# Minibinder design against a Sphingomonas DUF6916 protein

The target was a DUF6916 family protein from Sphingomonas, possibly a single domain of it.

Target sequence: MTDVAIDRKELEDFEPHVGTTFSIVAEGLPPLPMLLEEIKALKHNSQDLRAPFDLIFRGNDELLPQGLYQFRHDAIGDVAIFIVPVAKGADGVRYCATFN

Starting binder: SYKERVRKAYELNKKLNPYIDRIAKAKSPKEAEKVIEEVEKVSKKHVDSEELIEKFVNSLREAVKKKKKMTPFEYKAALEIARTRFLTKEFLN

In silico complex, binder last:
């Protein structure tokens, strides 16, 4: 089932797509580009079922509040991801998403 | 189901918003801790894992301890990361 497969994402599902642009999508709004800049592998103890990791996305200059957003990517499909704005730079706002 | 887990994550995230805002605006660590205790109680109504709840509230406590070394933006982000990590692990991972 597509929805079930999507909600169990691993670091390896995202790794080939670093440097590519995802979109945040919502009904009636133009898609908002979110560049996947970086994946940060987190320390994995031997008891964890899955390797934990963070994704770093860069959006435009508008600050999105923390929240759960529908992300879309041509290769990956649709996935709901919580993001937190963590830095504001000259080239856009950066957001952190955590996966375990 | 995935859709139900997403709905539950949305709902608890929204319910926790005013508490996270209150921790961010707390005038002292003692005031923040009282709110964190309320967060723990609310979380127990929606999440069965005591381990995940404990990790969540301890992450909030750590952010409060480090507040003086952060800008207000960084402090709010640390609180929000704690919540996001908790909800993602409980509902979406």
């Amino acid at each position: 089932m597509t929805d079930v497969a999507i909600d169990r994402k691993e670091l390896e599902d995202f790794e080939p797509h670093v440097g590519t642009t995802f979109s945040i999508v919502a009904e009636g709004l133009p898609p908002l580009p979110m560049l996947l800049e970086e994946i940060k592998a987190l320390k994995h103890n031997s008891q964890d079922l899955r390797a934990p990791f963070d994704l770093i996305f860069r959006g435009n200059d508008e600050l999105l509040p923390q929240g759960l957003y529908q992300f879309r990517h041509d290769a990956i499909g649709d996935v709901a991801i919580f993001i937190v704005p963590v830095a504001k730079g000259a080239d856009g706002v950066r957001y952190c998403a955590t996966f375990n | 189901s995935y859709k139900e887990r997403v709905r539950k994550a949305y709902e608890l995230n929204k319910k926790l918003n005013p508490y996270i805002d209150r921790i961010a605006k707390a005038k002292s660590p003692k005031e923040a801790e009282k709110v964190i205790e309320e967060v723990e109680k609310v979380s127990k109504k929606h999440v069965d894992s005591e381990e995940l709840i404990e990790k969540f509230v301890n992450s909030l406590r750590e952010a409060v301890k480090k507040k003086k070394k952060m800008t207000p933006f960084e402090y709010k982000a640390a609180l929000e990361i704690a919540r996001t990590r908790f909800l993602t692990k409980e509902f979406l991972n």

All structures and binding effects described here were predicted by computation, not measured.

## Design 1

Changing the binder's asparagine 17 to aspartate and isoleucine 81 to glutamate was predicted to weaken binding greatly. In the starting binder, the initial reference, Asn17 in helix 1 grazed target Gln66, while Ile81 in helix 4 packed against target Val84 and Val86. The variant could not be placed confidently. Putting a charge against valines was a plausible cause, although the two edits were not separated.

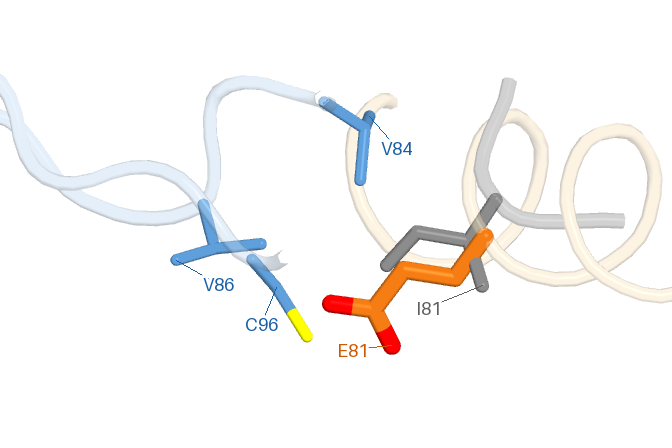
Isoleucine 81 to glutamate near target Val84, Val86 and Cys96, with the old side chain gray, the new one orange and target residues blue. Dashes in these pictures mark polar contacts in a single prediction; the description keeps to bonds found in a majority of the models.

## Design 2

For lysine 67 to arginine with glutamate 90 to lysine, the computed verdict was beneficial. Neither position, in helices 3 and 4 respectively, touched the target steadily before or after, so contacts did not explain the gain. Both edits were carried forward in the new reference.

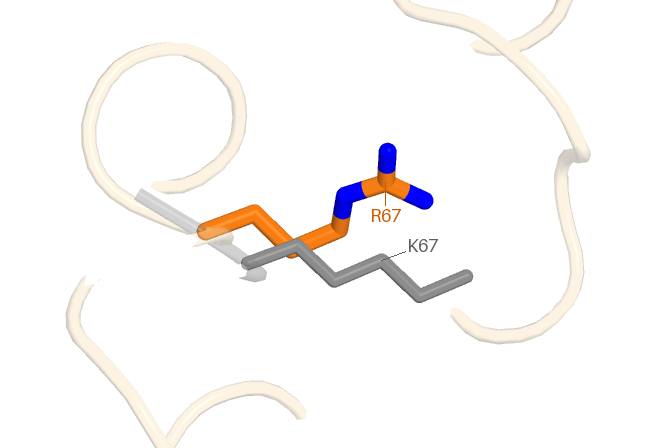
Lysine 67 to arginine, with no target residue close enough to draw.

## Design 3

On its own, phenylalanine 73 to glutamine appeared to disfavor predicted binding strongly. The ring, in helix 4, had lain across target Pro85, Val86, Ala87 and Lys88. With glutamine, no reliable complex emerged, suggesting that a flexible polar side chain could not replace that broad nonpolar surface. The reference stood.

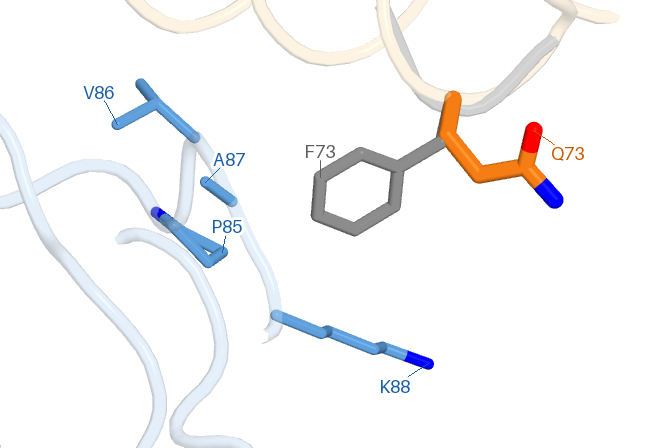
Phenylalanine 73 to glutamine, overlaid on the reference pose, with target Pro85, Val86, Ala87 and Lys88.

## Design 4

Arginine 85 to asparagine was expected to weaken binding greatly. From helix 4, the arginine had formed a salt bridge with target Asp54 and packed against Thr98. Asparagine only brushed target Thr98 and Asn100, and binder Tyr10 also lost its contact with target Leu68. The replacement probably lacked both the reach and the charge to engage the aspartate, and it was dropped.

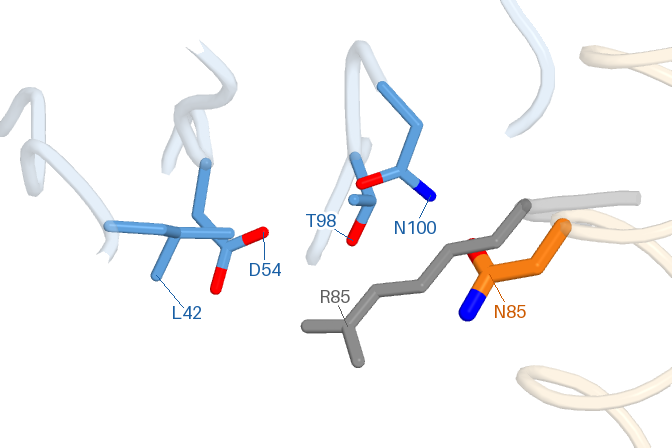
Arginine 85 to asparagine, with target Leu42, Asp54, Thr98 and Asn100.

## Design 5

For tyrosine 19 to lysine, the predicted verdict was highly detrimental. This helix 1 tyrosine had no steady contact with the target, yet the variant had no dependable binding pose and was discarded. Contacts offered no explanation, though the ring might have supported the binder's own fold.

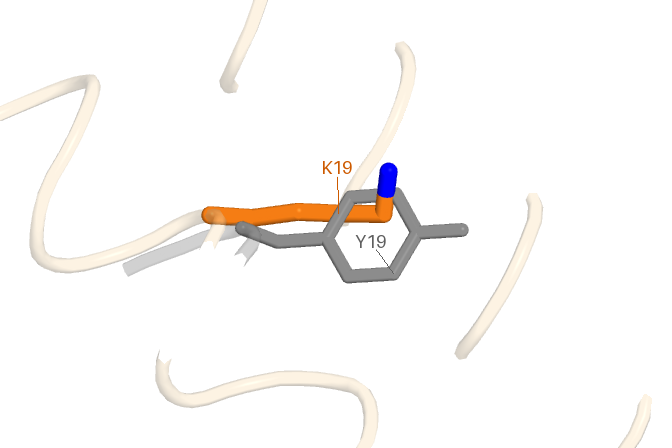
Tyrosine 19 to lysine, with no target residue within drawing range.

## Design 6

Together, serine 1 to alanine and phenylalanine 73 to isoleucine appeared to disfavor modelled binding sharply. The terminal Ser1 had made no lasting contact, whereas Phe73 had covered target residues 85 to 88. The variant's placement was uncertain, and neither edit was kept. If position 73 was responsible, hydrophobicity alone could not substitute for a flat ring.

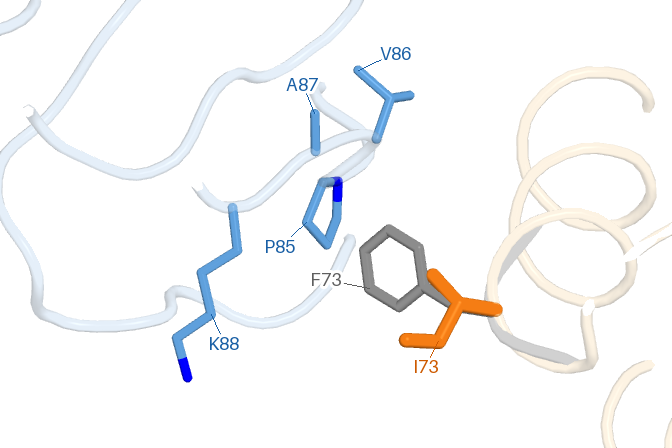
Phenylalanine 73 to isoleucine, with target Pro85, Val86, Ala87 and Lys88.

## Design 7

The prediction for glutamate 80 to glutamine with leucine 87 to tryptophan was much weaker binding. In helix 4, Glu80 had rested against target Gln66 and Val84, and Leu87 against target Phe82. No convincing pose remained, so the pair was dropped. Glutamine kept the shape but removed the charge, while tryptophan added considerable bulk, and either could have mattered.

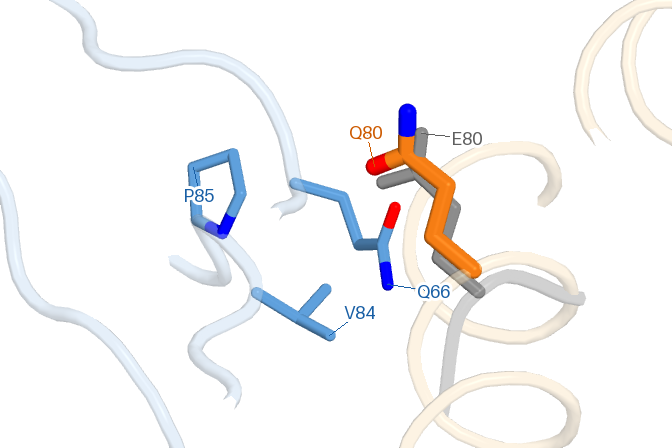
Glutamate 80 to glutamine, overlaid on the reference pose, with target Gln66, Val84 and Pro85.

## Design 8

Leucine 87 to phenylalanine was assessed alone, and the computed verdict was strongly detrimental. Leucine's packing against target Phe82 gave way to a model without a trustworthy pose. Aromatic rings often pair well, but this site seemed to need leucine's particular size and shape. Leu87 stayed.

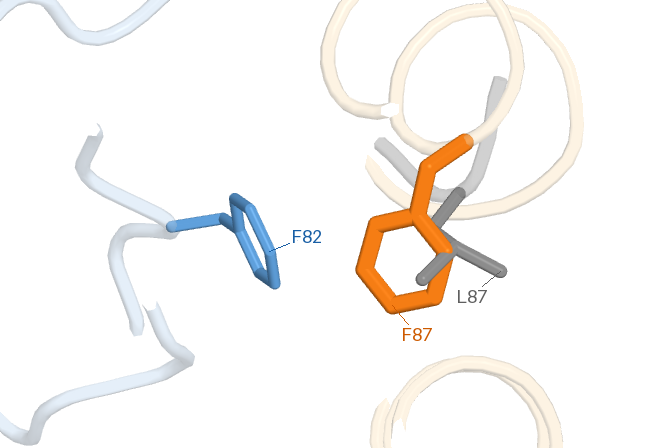
Leucine 87 to phenylalanine beside target Phe82.

## Design 9

Combined, valine 6 to leucine and leucine 87 to phenylalanine appeared to disfavor predicted binding heavily. Val6 in helix 1 had touched target Ala80, and Leu87 had touched target Phe82. The variant could not be positioned reliably and was set aside. Since Phe87 alone had done the same, this said little about Leu6.

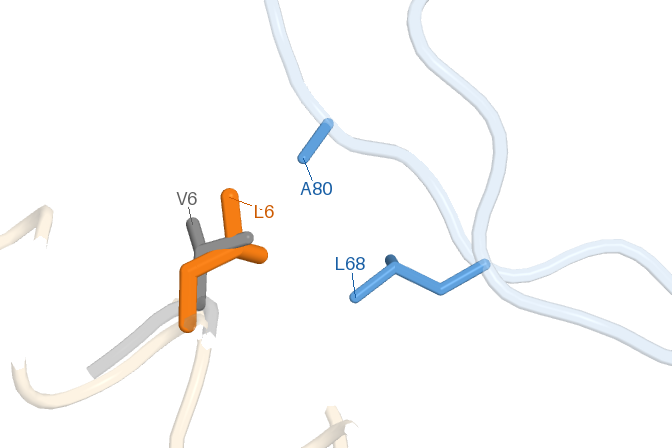
Valine 6 to leucine, overlaid on the reference pose, with target Leu68 and Ala80.

## Design 10

Isoleucine 81 to tryptophan with arginine 85 to glutamate was expected to weaken binding severely. Ile81 had packed against target Val84, while Arg85 had paired with target Asp54 and leaned on Thr98. No credible complex formed in the model, and the reference held. Glutamate could have repelled Asp54 and tryptophan could have crowded the valine, but their shares were unknown.

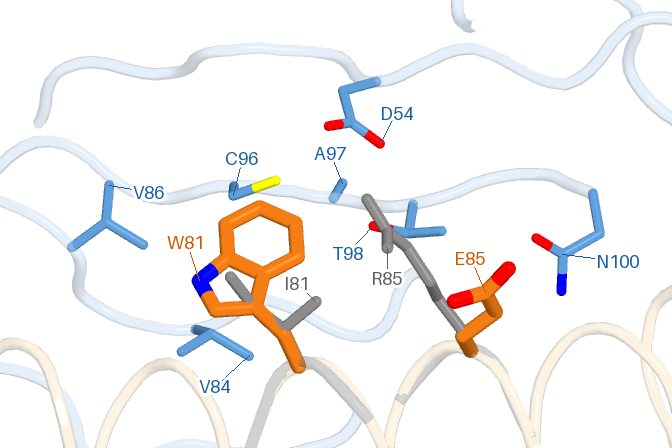
Isoleucine 81 to tryptophan and arginine 85 to glutamate, overlaid on the reference pose, with target residues including Asp54, Val84, Val86 and Thr98.

## Design 11

For phenylalanine 73 to methionine, the predicted verdict was highly detrimental. Methionine still packed against target Val86 and Ala87 but lost Pro85 and Lys88. Binder Arg85 gained a hydrogen bond to target Thr98, which evidently did not compensate. A slender chain apparently covered too little of the surface, and the ring was retained.

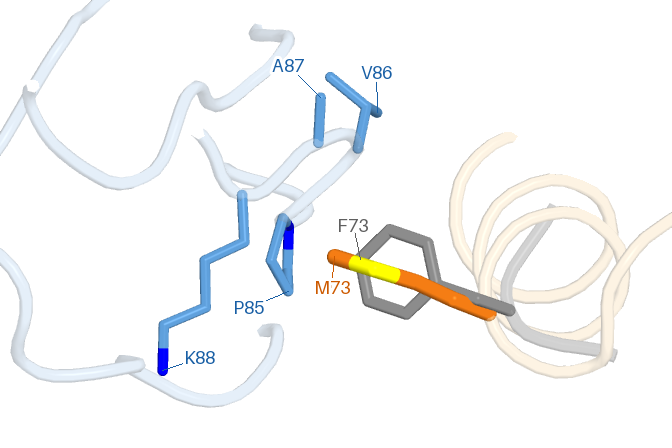
Phenylalanine 73 to methionine, with target Pro85, Val86, Ala87 and Lys88.

## Design 12

Together, tyrosine 10 to lysine and threonine 88 to asparagine appeared to favor predicted binding. Lys10 in helix 1 preserved the packing against target Leu68, presumably through its hydrocarbon stem. In helix 4, Thr88 had only skimmed target Phe82, Thr98 and Phe99, whereas Asn88 hydrogen-bonded to the Thr98 backbone. An amide suits such exposed backbone groups, although neither edit could be credited alone.

Elsewhere, binder Arg85 and Asn93 gained hydrogen bonds to target Thr98 and Arg50 respectively, binder Leu92 reached target Leu68, and binder Val6 left target Ala80. This design became the reference.

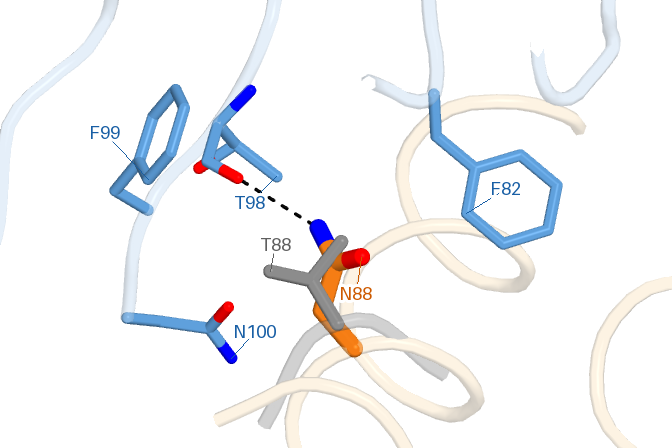
Threonine 88 to asparagine, with target Phe82, Thr98, Phe99 and Asn100.

## Design 13

Lysine 89 to arginine with lysine 90 to tyrosine was predicted to leave binding about the same. Lys89 in helix 4 had grazed target Asn100, whereas arginine packed against target Leu49 and Asn100 and hydrogen-bonded to the latter's backbone. Position 90 remained out of steady contact.

Binder Thr84 and Asn88 also gained contacts, but Arg85 lost its hydrogen bonds to target Thr98 and Asn100, and Leu92 left target Leu68. Gains and losses may have cancelled, and the reference was unchanged.

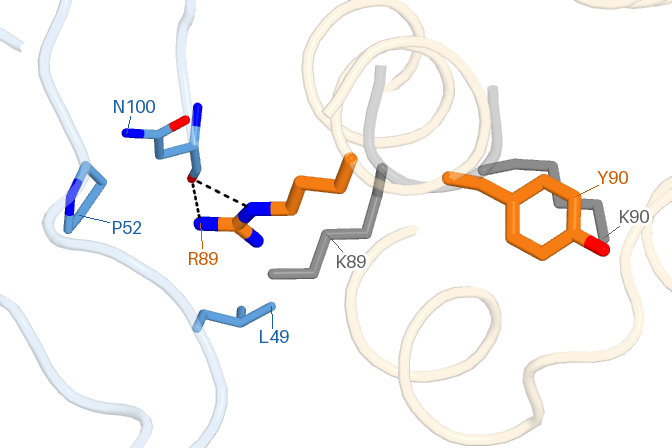
Lysine 89 to arginine and lysine 90 to tyrosine, with target Leu49, Pro52 and Asn100.

## Design 14

For isoleucine 81 to proline with leucine 87 to isoleucine, the computed verdict was strongly detrimental. The original residues had packed against target Val84 and Phe82 respectively, and the variant had no secure pose. Proline could have disrupted helix 4, while isoleucine, branching nearer the backbone, might not have reproduced leucine's fit. Neither was kept.

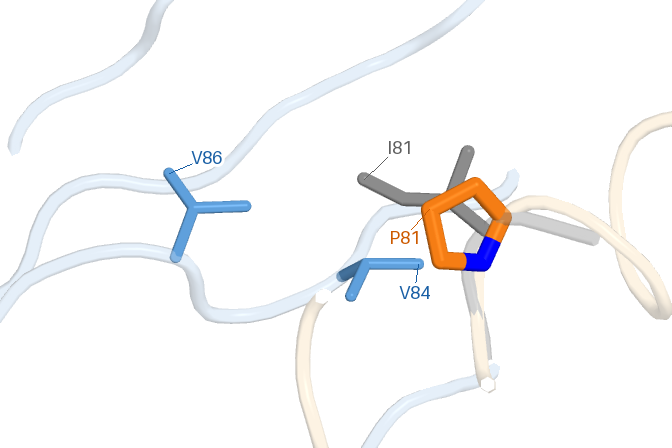
Isoleucine 81 to proline, overlaid on the reference pose, with target Val84 and Val86.

## Design 15

By itself, phenylalanine 73 to serine appeared to disfavor modelled binding greatly. In the current reference, the ring touched target Leu63 as well as residues 85 to 88. The serine variant could not be placed with confidence and was dropped, probably because such a small polar group could not cover that patch.

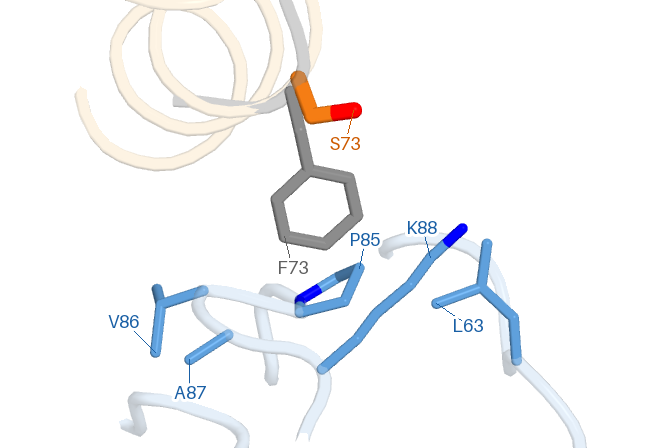
Phenylalanine 73 to serine, overlaid on the reference pose, with target Leu63 and Pro85 through Lys88.

## Design 16

Alanine 77 to phenylalanine with lysine 89 to serine was expected to weaken binding greatly. Ala77 in helix 4 had sat against target Val86, while Lys89 had scarcely reached target Asn100. The resulting pose was unreliable, and the pair was discarded. A ring crowding the space of a methyl group seemed the likelier cause, though this was not isolated.

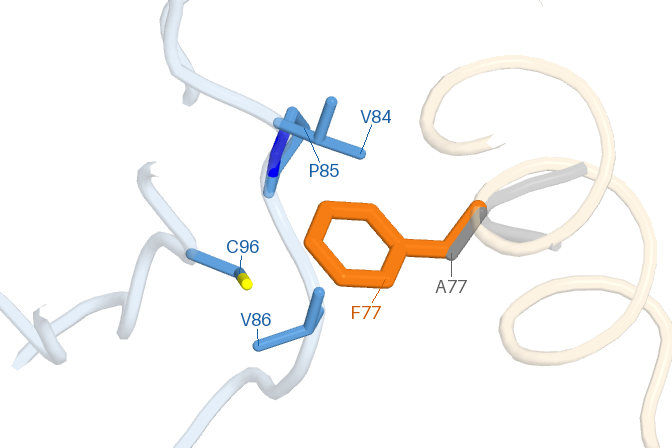
Alanine 77 to phenylalanine, overlaid on the reference pose, with target Val84, Pro85, Val86 and Cys96.

## Design 17

Phenylalanine 73 to glutamine was tried on the current reference, and the predicted verdict was highly detrimental. Without the ring across target Leu63 and residues 85 to 88, there was again no dependable pose. The edits adopted since Design 3 had apparently not relieved the need for Phe73, which stayed.

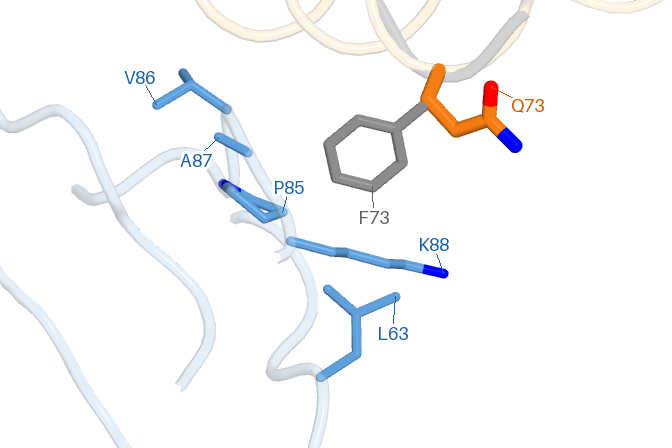
Phenylalanine 73 to glutamine, overlaid on the reference pose, with target Leu63 and Pro85 through Lys88.

## Design 18

On its own, tyrosine 2 to leucine appeared to favor predicted binding. Tyr2 in helix 1 had hydrogen-bonded to the backbone of target Ala80, while leucine made no steady contact. Elsewhere, binder Ile81 gained packing against target Cys96, Thr84 against target Val84, and Asn88 a further hydrogen bond to target Thr98. The bonds from Arg85 to target Thr98 and from Asn93 to target Arg50 disappeared. Releasing a peripheral contact may have let helix 4 settle better, and the edit was carried forward.

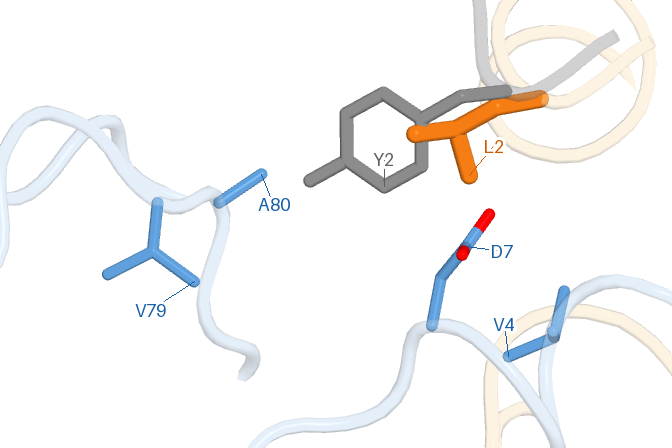
Tyrosine 2 to leucine, with target Val4, Asp7, Val79 and Ala80.

## Design 19

Alanine 77 to lysine was predicted to weaken binding greatly. Alanine had packed against target Val86, and with lysine no convincing pose was found. As with phenylalanine here, the side chain was probably too large, and its charge would have suited the valine poorly. Ala77 remained.

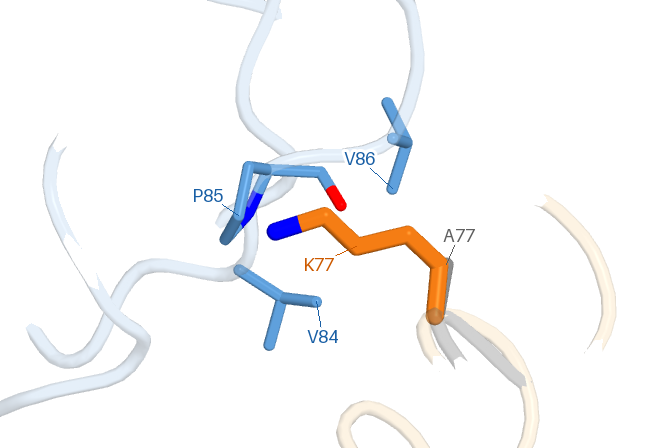
Alanine 77 to lysine, overlaid on the reference pose, with target Val84, Pro85 and Val86.

## What the predictions favored

Design 18 was the best overall, with a confidently modelled interface and far better predicted binding than the starting binder. It carried the new residues Leu2, Lys10, Arg67, Asn88 and Lys90.

Final binder: SLKERVRKAKELNKKLNPYIDRIAKAKSPKEAEKVIEEVEKVSKKHVDSEELIEKFVNSLREAVKKRKKMTPFEYKAALEIARTRFLNKKFLN

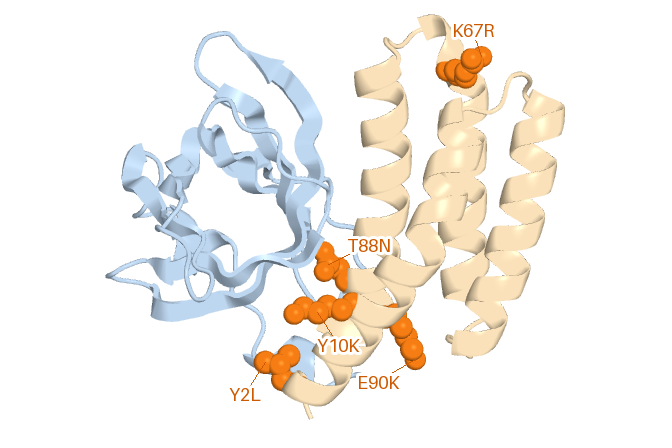
The final complex, with the target pale blue, the binder pale orange and side chains differing from the start as orange spheres.

The predictions favored closely fitted nonpolar side chains along helix 4: phenylalanine at 73 over target Leu63 and residues 85 to 88, a small alanine at 77 against target Val86, and leucine at 87 against target Phe82. Isoleucine at 81 suited target Val84, Val86 and Cys96, though it was never edited alone. Binder Ala9 and Leu92 added packing around target Phe82, and Lys10 and Leu92 met target Leu68.

Among polar contacts, the predictions favored a long, positive arginine at 85 for target Asp54. The best design also used the Asn88 amide to bond with target Thr98, while binder Asn13, Arg83 and Thr84, never varied, hydrogen-bonded to target Gln66.

The predictions argued against losing the ring at 73, enlarging 77 or 87, and shortening or reversing the charge at 85. They also cautioned against charge, bulk or proline at 81, and against replacing binder Tyr19 with lysine, even though it made no steady contact with the target.